# Fitting a minibinder to an ant RGS domain

How can a small helical protein cover exposed hydrophobic side chains while also suiting the acids and lysines around them? That is the problem posed by this site on an RGS domain-containing protein from Myrmicinae ants.

Target sequence: MSLSNQMFKCDCIKTNNLTKDELNRITDDVNKALIDSKGNELFESYLSQFKFLDGLVSLRLYNTCSEILNEKQNRSSQSNLSEEALESLITKVKMIKKTIEEEDITAIDFHIMSDLNKALEAKNKEKLLGVLERIKEECQNSLRDLHQNFRCYVLKK

Starting binder, 67 residues: PPGEYSEEDAFSLMIWAYKSFVRAERRGSGAALERARRYRRNLLALLRDYAGTPATDRALREIRRMQ

Folding the sequences together gives this model.
């Protein structure tokens, strides 16, 4: 019974340091939780602590797609990427395809996988970014129910 | 074959559809079994559309090995 008052219990979800606005944002809806960096980390900790492995895979795929989209959309301007930047995008999308092939990602259906393959075959910026947006959106949708569990857990604290 | 996919992409989709079917069927929940039905339907459509091609022959050999 040593350390009974500090017994480790794998509760990584600490909300007592959150402002009222932060708490409201991360519990209101899944989109607000995912775009807030603190909310995203807390939600990942929740999914990890309670072994929602399908959710963890979806969240990590969402984050990967979001990072790529933010990077490429912030690159202005011309409709065409430089050859080097397009090759980088293709490489990142190929890695996402490999992840989908190796994992059972419930958010990804046949139509999305088909569109992913077509975008890679076309080597077209707009198609590649479009399929990443679709993957990101489906990952977010797949997380709605888990986010409600997270909300209930957090609000009962 | 006159399909919308290259033979390599058709092969990739056949293998992915089969593996996804097996994983969903093993999972066995109502939602997973509905996904499994869709994967099976898509796999069968691909095998039909690309029947007699090297992609289908290759895919059937790989699927046999996985069983």
């Amino acid at each position: 019974m040593s350390l009974s008052n500090q017994m480790f219990k794998c509760d990584c979800i600490k909300t007592n340091n959150l402002t009222k606005d932060e708490l409201n944002r991360i519990t209101d809806d899944v989109n607000k939780a995912l775009i807030d960096s603190k909310g995203n980390e807390l939600f990942e900790s929740y999914l990890s602590q309670f072994k929602f492995l399908d959710g963890l895979v979806s969240l990590r795929l969402y984050n990967t797609c979001s990072e790529i989209l933010n990077e490429k959309q912030n690159r202005s301007s011309q409709s065409n990427l430089s050859e080097e930047a397009l090759e980088s995008l293709i490489t990142k999308v190929k890695m996402i395809k490999k992840t989908i092939e190796e994992e059972d990602i419930t958010a990804i259906d046949f139509h999305i996988m088909s569109d992913l393959n077509k975008a890679l075959e076309a080597k077209n910026k707009e198609k590649l970014l479009g399929v990443l947006e679709r993957i990101k959106e489906e990952c977010q949708n797949s997380l709605r129910d888990l986010h409600q569990n997270f909300r209930c857990y957090v609000l009962k604290k | 074959p006159p399909g919308e996919y290259s033979e390599e992409d058709a092969f990739s989709l056949m293998i992915w559809a089969y593996k996804s079917f097996v994983r969903a069927e093993r999972r066995g929940s109502g939602a997973a079994l509905e996904r499994a039905r869709r994967y099976r339907r898509n796999l069968l459509a691909l095998l039909r559309d690309y029947a007699g091609t090297p992609a289908t022959d290759r895919a059937l050999r790989e699927i046999r090995r996985m069983q």

Every structure and effect on binding here is a computed, presumably reasonable guess, and none is measured. Each mutant is made from the best design so far, the incumbent, and compared with it. Of the residues named below, those numbered 54 and above are the target's and the rest are the binder's.

## W16F

Problem: Trp16, on the binder's first helix, lies against target Ile100, Glu101, Ile108, Asp109, Phe110 and Met113. How does W16F affect complex formation?

Solution: Complex formation is predicted to be strongly favoured, and this mutant becomes the incumbent. Phe16 keeps Ile100, Glu101 and Met113. Binder Tyr39 gains contact with Phe110, while Ser6 loses its hydrogen bond to Glu121. The smaller ring may let its neighbours settle more comfortably.

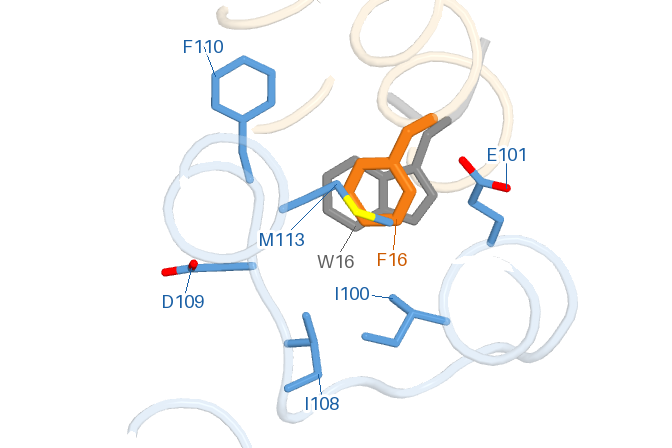
W16F, with the old side chain gray, the new one orange, and target residues including Ile100, Glu101 and Met113 blue. Throughout, dashed lines are the polar contacts of just the one model drawn; the discussion ignores those that don't recur across predictions.

## D9E

Problem: Asp9, on the first helix, touches target Asn117 and sits near Glu121. Assume D9E is introduced. Is binding predicted to drop?

Solution: Yes, it is predicted to drop sharply, and no reliable pose emerges. The longer side chain may push its negative charge closer to Glu121.

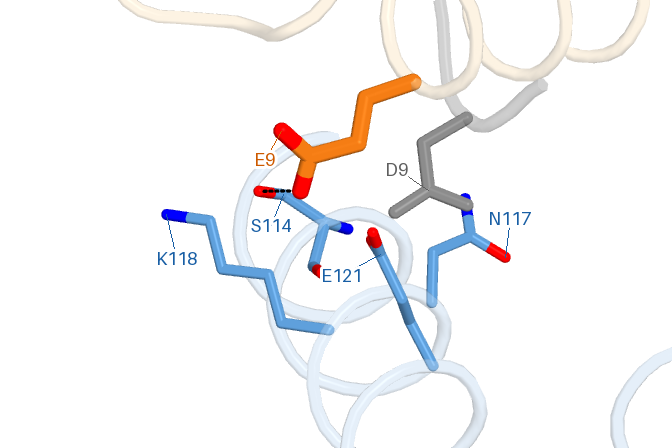
D9E beside target Ser114, Asn117, Lys118 and Glu121.

## D9I+N42Q

Problem: Asp9 neighbours target Asn117 and Glu121, while Asn42, on the second helix, meets Phe110. Does D9I+N42Q do anything to binding?

Solution: Yes, it strengthens predicted binding, and both changes join the incumbent. Ile9 rests against Asn117, Lys118 and Glu121, Gln42 stays on Phe110, and Ser6 regains its bond to Glu121. Replacing a repelled charge with nonpolar packing plausibly helps, but neither change is tested alone.

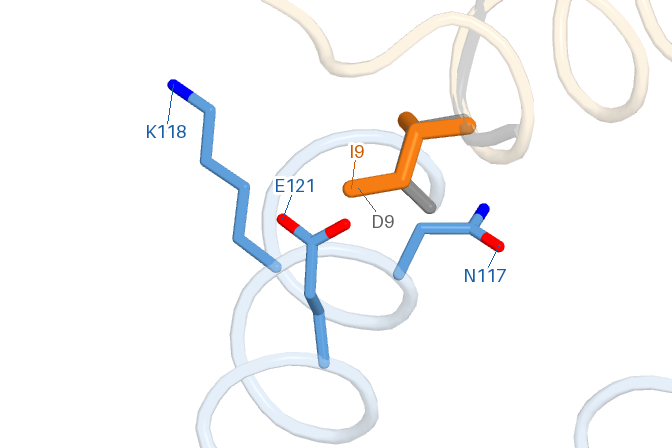
D9I beside target Asn117, Lys118 and Glu121.

## Y5D+A17Y

Problem: Tyr5, in the binder's opening loop, hydrogen-bonds to target Ser114 and lies against it and Lys118. Ala17, on the first helix, grazes Phe110. May I ask whether Y5D+A17Y is bad news for binding?

Solution: Yes, the prediction is very bad news, with no dependable placement of the binder. Losing the loop's ring, crowding Phe110, or both could be responsible.

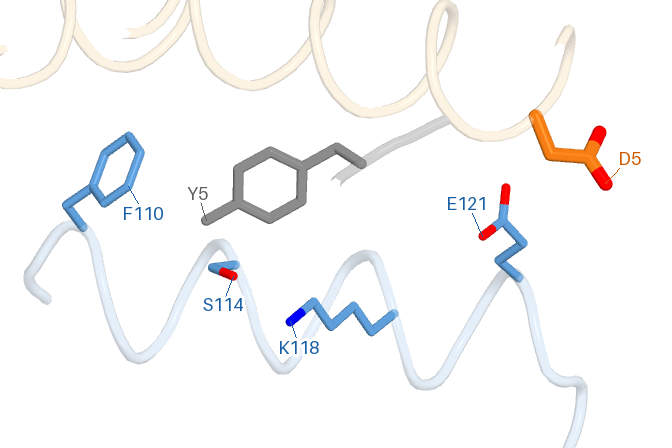
Y5D laid onto the incumbent's pose, near target Phe110, Ser114, Lys118 and Glu121.

## Y5E

Problem: Tyr5 offers target Ser114 and Lys118 a ring tipped with a hydroxyl. Before Y5E goes on the order sheet, does it hurt binding?

Solution: Yes, predicted binding suffers badly. Glu5 touches Lys118 but loses Ser114, and binder Ser12, Arg23 and Tyr39 each lose a hydrogen bond. An acid near the lysine apparently cannot replace the tyrosine's fit.

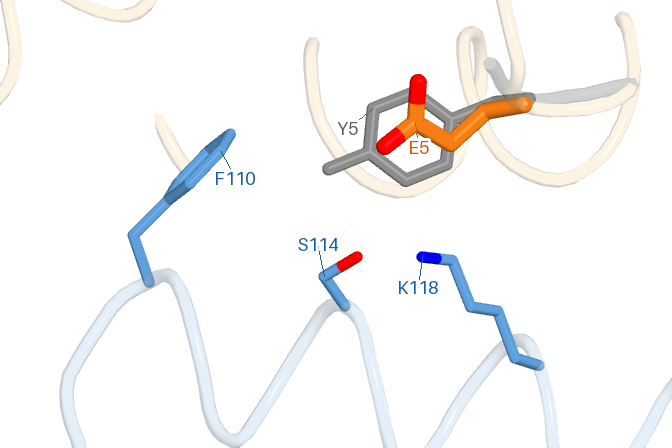
Y5E beside target Phe110, Ser114 and Lys118.

## Y5R

Problem: Y5R puts a positive side chain where tyrosine meets target Ser114 and Lys118. What is it likely to do to binding?

Solution: It is expected to diminish binding greatly. Arg5 only brushes Phe110 and Ser114, and losses elsewhere include binder Glu4's salt bridge to Lys118. Since either charge fares poorly, the tyrosine's packing and hydrogen bond probably matter.

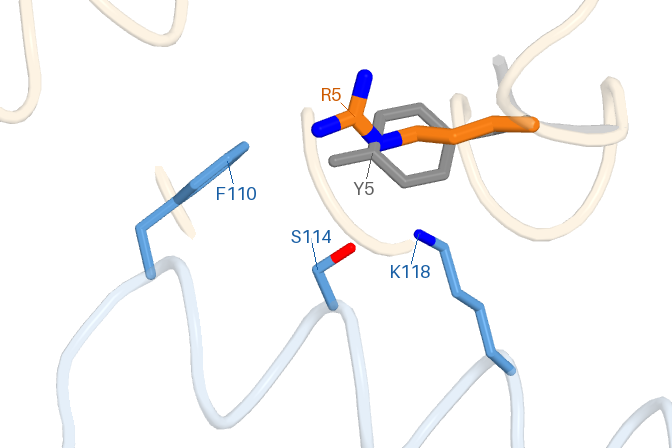
Y5R beside target Phe110, Ser114 and Lys118.

## K19P+R23N

Problem: On the first helix, Lys19 skims target Glu101, while Arg23 hydrogen-bonds to the backbone of Glu101 and Glu102 and leans on Asp104. What do you predict for complex formation with K19P+R23N?

Solution: It is predicted to be strongly disfavoured. The binder sits differently, and neither new residue keeps a lasting contact. Proline may disrupt the helix, and asparagine may fall short of arginine's partners.

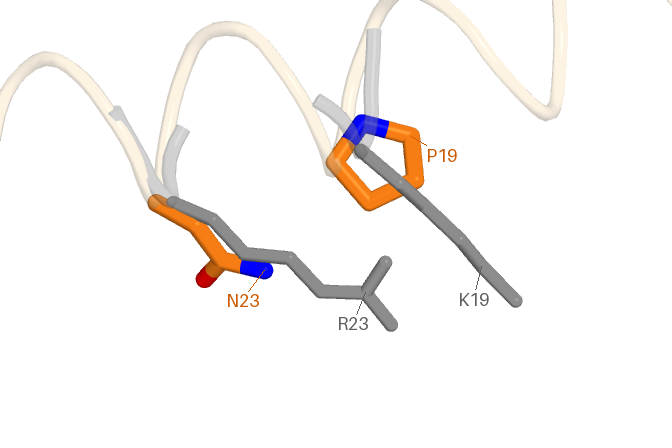
K19P+R23N, with the old binder laid onto the new pose and no target residue near enough to draw.

## F16W+Q42L

Problem: In the incumbent, Phe16 touches target Met113 and Gln42 touches Phe110. Assume F16W+Q42L is introduced. Is binding predicted to drop?

Solution: Yes, it is predicted to drop steeply. Trp16 reaches Glu101, Phe110 and Met113, and Leu42 meets Phe110, but binder Tyr39 loses both Ile108 and Phe110. Tryptophan's bulk may displace Tyr39, consistent with W16F, though leucine could contribute.

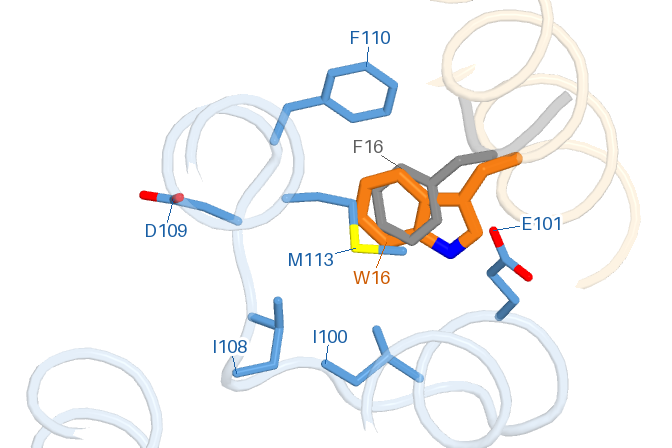
F16W among target residues including Glu101, Phe110 and Met113.

## F16K+Y39K

Problem: Phe16 rests on target Met113. Tyr39, on the second helix, hydrogen-bonds to the Ile108 backbone and touches Phe110. Does F16K+Y39K affect binding at all?

Solution: Yes, it greatly weakens predicted binding and leaves the pose uncertain. Putting two charges against largely nonpolar partners probably costs too much in lost hydration.

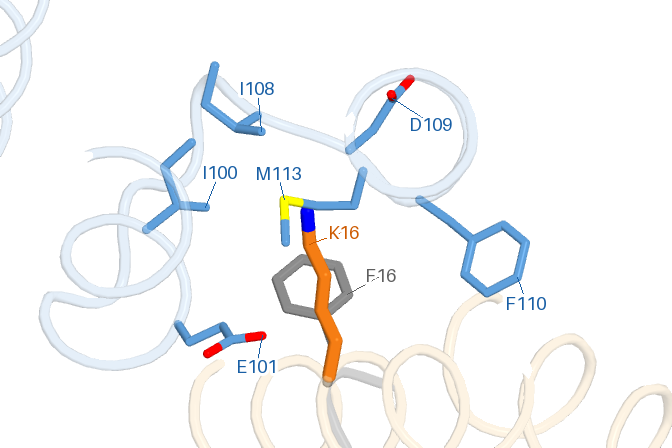
F16K laid onto the incumbent's pose, near target Ile100, Ile108, Phe110 and Met113.

## E4K+R23Y

Problem: Glu4, in the opening loop, forms a salt bridge with target Lys118, and Arg23 engages Glu101, Glu102 and Asp104. May I ask whether E4K+R23Y is bad news for binding?

Solution: Yes, it is predicted to be bad news. Lys4 finds no steady partner. Tyr23 keeps the Glu102 backbone bond and Asp104 contact but loses Glu101, and binder Ser12 and Tyr39 also lose contacts. Both the charge reversal and the missing hydrogen bonds may count.

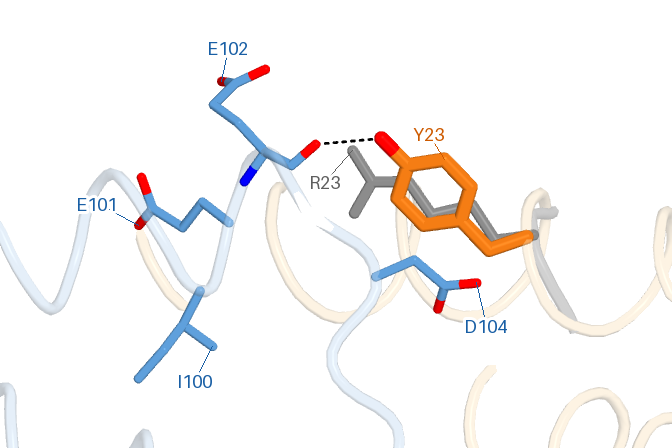
R23Y beside target Ile100, Glu101, Glu102 and Asp104.

## Y5D+S12D

Problem: Tyr5 lies on target Ser114 and Lys118, while Ser12, on the first helix, hydrogen-bonds to Lys97 and Glu101. Before we order Y5D+S12D, does it hurt binding?

Solution: Yes, modelled binding suffers heavily. Asp5 hardly reaches the tyrosine's partners, and Glu4's salt bridge disappears. Asp12 pairs with Lys97 but sits near the like charge of Glu101. Given the other mutants at position 5, losing tyrosine could suffice to explain this.

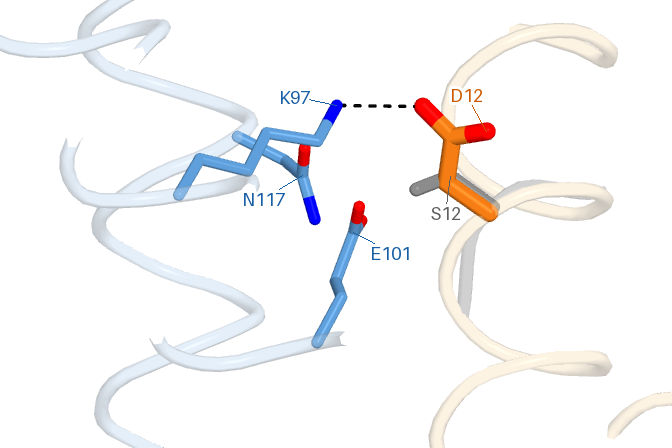
S12D beside target Lys97, Glu101 and Asn117.

## R23H

Problem: Arg23 reaches target Asp104 and the backbone of Glu101 and Glu102. What is R23H likely to do to binding?

Solution: It is expected to diminish it. His23 keeps Asp104 but neither backbone bond, and binder Ser12 and Tyr39 each lose a hydrogen bond. Shorter and mostly neutral, histidine probably suits this acidic stretch less well.

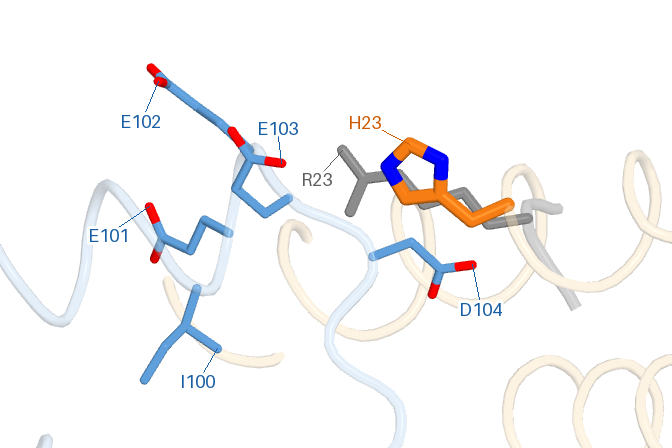
R23H beside target residues Ile100 through Asp104.

## S6H

Problem: Ser6, in the opening loop, hydrogen-bonds to target Glu121. What do you predict for complex formation with S6H?

Solution: It is predicted to be disfavoured. His6 keeps the bond and adds packing against Glu121, while binder Phe16 picks up Asp109. The contacts do not explain the decline.

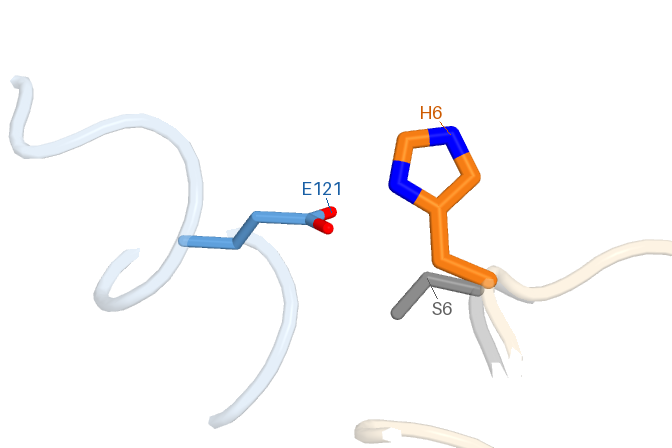
S6H beside target Glu121.

## F16Y

Problem: Phe16 sits against target Met113. Assume F16Y adds a hydroxyl to its ring. Is binding predicted to drop?

Solution: No, it is predicted to stay about level, and the incumbent keeps Phe16. Tyr16 touches Ile100, Glu101 and Met113, and binder Arg23 gains a salt bridge to Asp104. The site seems to accept either six-membered ring, and the added contacts bring no clear advantage.

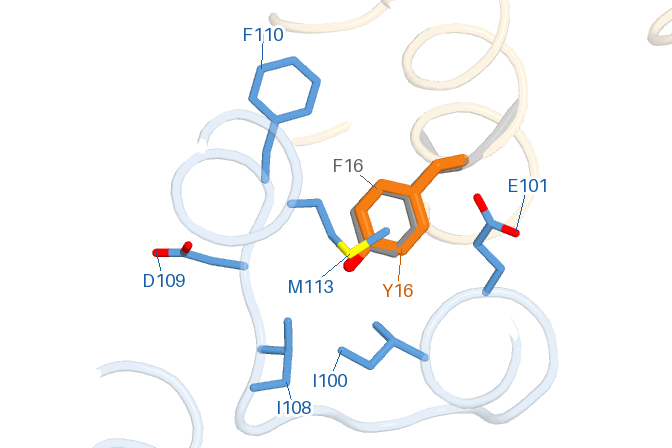
F16Y among target residues including Ile100, Glu101 and Met113.

## I9P+L13A

Problem: On the first helix, Ile9 contacts target Asn117, Lys118 and Glu121, and Leu13 covers Phe110, Met113 and Ser114. Does I9P+L13A do anything to binding?

Solution: Yes, it severely weakens predicted binding, and no trustworthy pose remains. Proline may distort the helix, while alanine removes most of a central hydrophobic side chain. Their effects cannot be separated here.

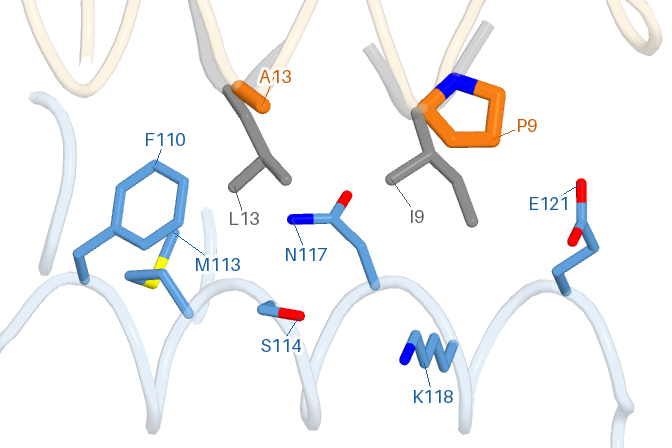
I9P+L13A laid onto the incumbent's pose, near target Phe110, Met113, Asn117 and Glu121.

## I9F

Problem: Ile9 nestles against target Asn117, Lys118 and Glu121. May I ask whether I9F is bad news for binding?

Solution: Yes, it is predicted to be very bad news, and the binder cannot be placed with confidence. Hydrophobicity alone seems insufficient, as a rigid ring may be too large for this spot.

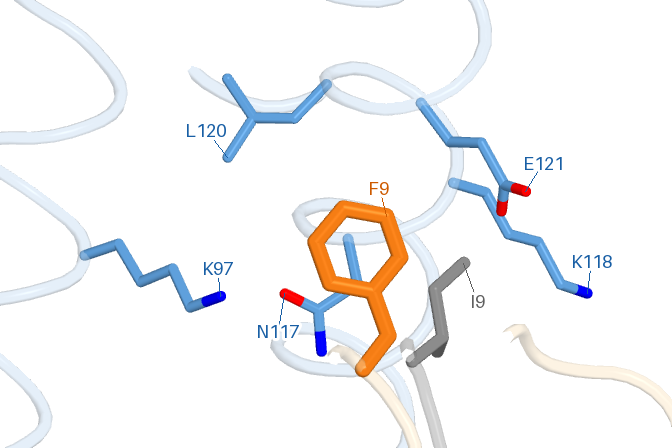
I9F beside target Lys97, Asn117, Lys118, Leu120 and Glu121.

## F16Q

Problem: Phe16 presents its ring to target Met113. Before F16Q goes on the order sheet, does it hurt binding?

Solution: Yes, predicted binding suffers greatly, with no convincing pose. Flexible, polar glutamine presumably cannot replace a flat nonpolar face, so being smaller than tryptophan is not enough.

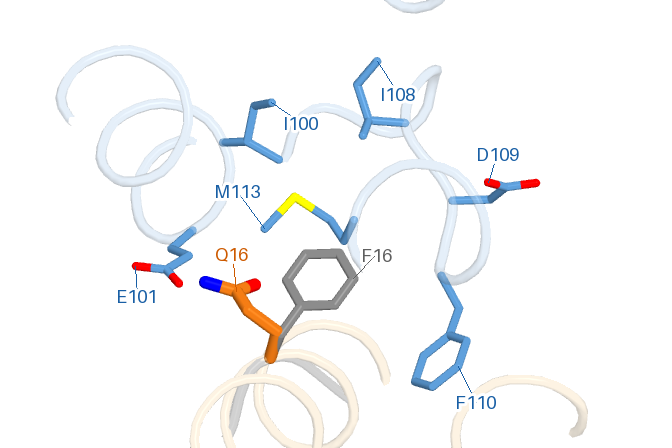
F16Q laid onto the incumbent's pose, near target Ile100, Phe110 and Met113.

## R27L+L46A

Problem: Arg27, on the first helix, forms salt bridges with target Asp54 and Asp104. Leu46, on the second, lies against Phe110. What is R27L+L46A likely to do to binding?

Solution: It is expected to diminish binding greatly. Leu27 just grazes Asp104, Ala46 has no stable contact, and binder Tyr39 loses Ile108 and Phe110. Lost charge pairing and thinner cover over Phe110 are both plausible causes.

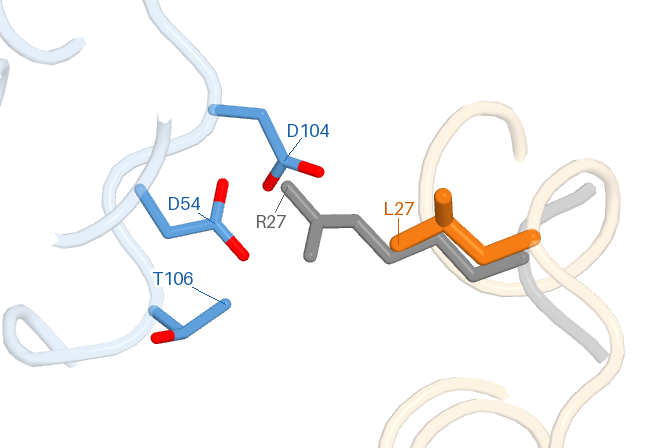
R27L beside target Asp54, Asp104 and Thr106.

## What this target wants from a binder

The best design carries D9I+W16F+N42Q. It is predicted to bind far better than the start, with a confidently modelled interface.

Final sequence: PPGEYSEEIAFSLMIFAYKSFVRAERRGSGAALERARRYRRQLLALLRDYAGTPATDRALREIRRMQ

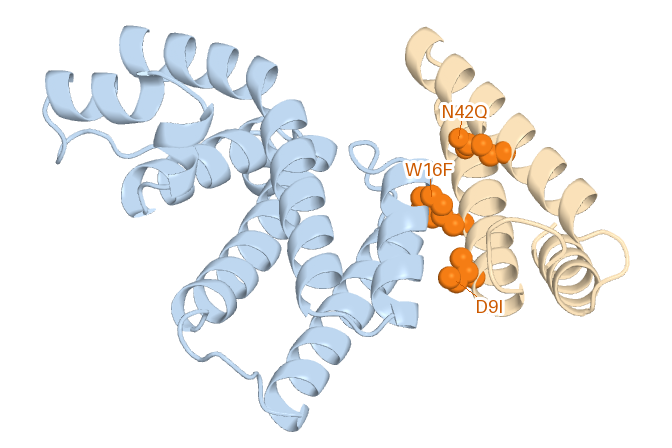
The final complex, with the target pale blue, the binder pale orange and the side chains from D9I+W16F+N42Q as orange spheres.

The predictions favour a hydrophobic centre over target Phe110 and Met113. Binder position 16 does best with a single aromatic ring, phenylalanine or tyrosine. Leu13, Tyr39, Gln42 and Leu46 surround Phe110, though none is changed in isolation.

At one edge, they favour Tyr5 against target Ser114 and Lys118, a small Ser6 beside Glu121, and a medium-sized nonpolar residue such as isoleucine at position 9. At the acidic edge, they favour the long hydrogen-bond donor Arg23. The salt bridges of Glu4 and Arg27 and the hydrogen bonds of Ser12 also look worth keeping, on the evidence of paired changes.

The predictions argue against charge at position 5, glutamate or phenylalanine at 9, tryptophan or flexible polar side chains at 16, and probably proline in the first helix.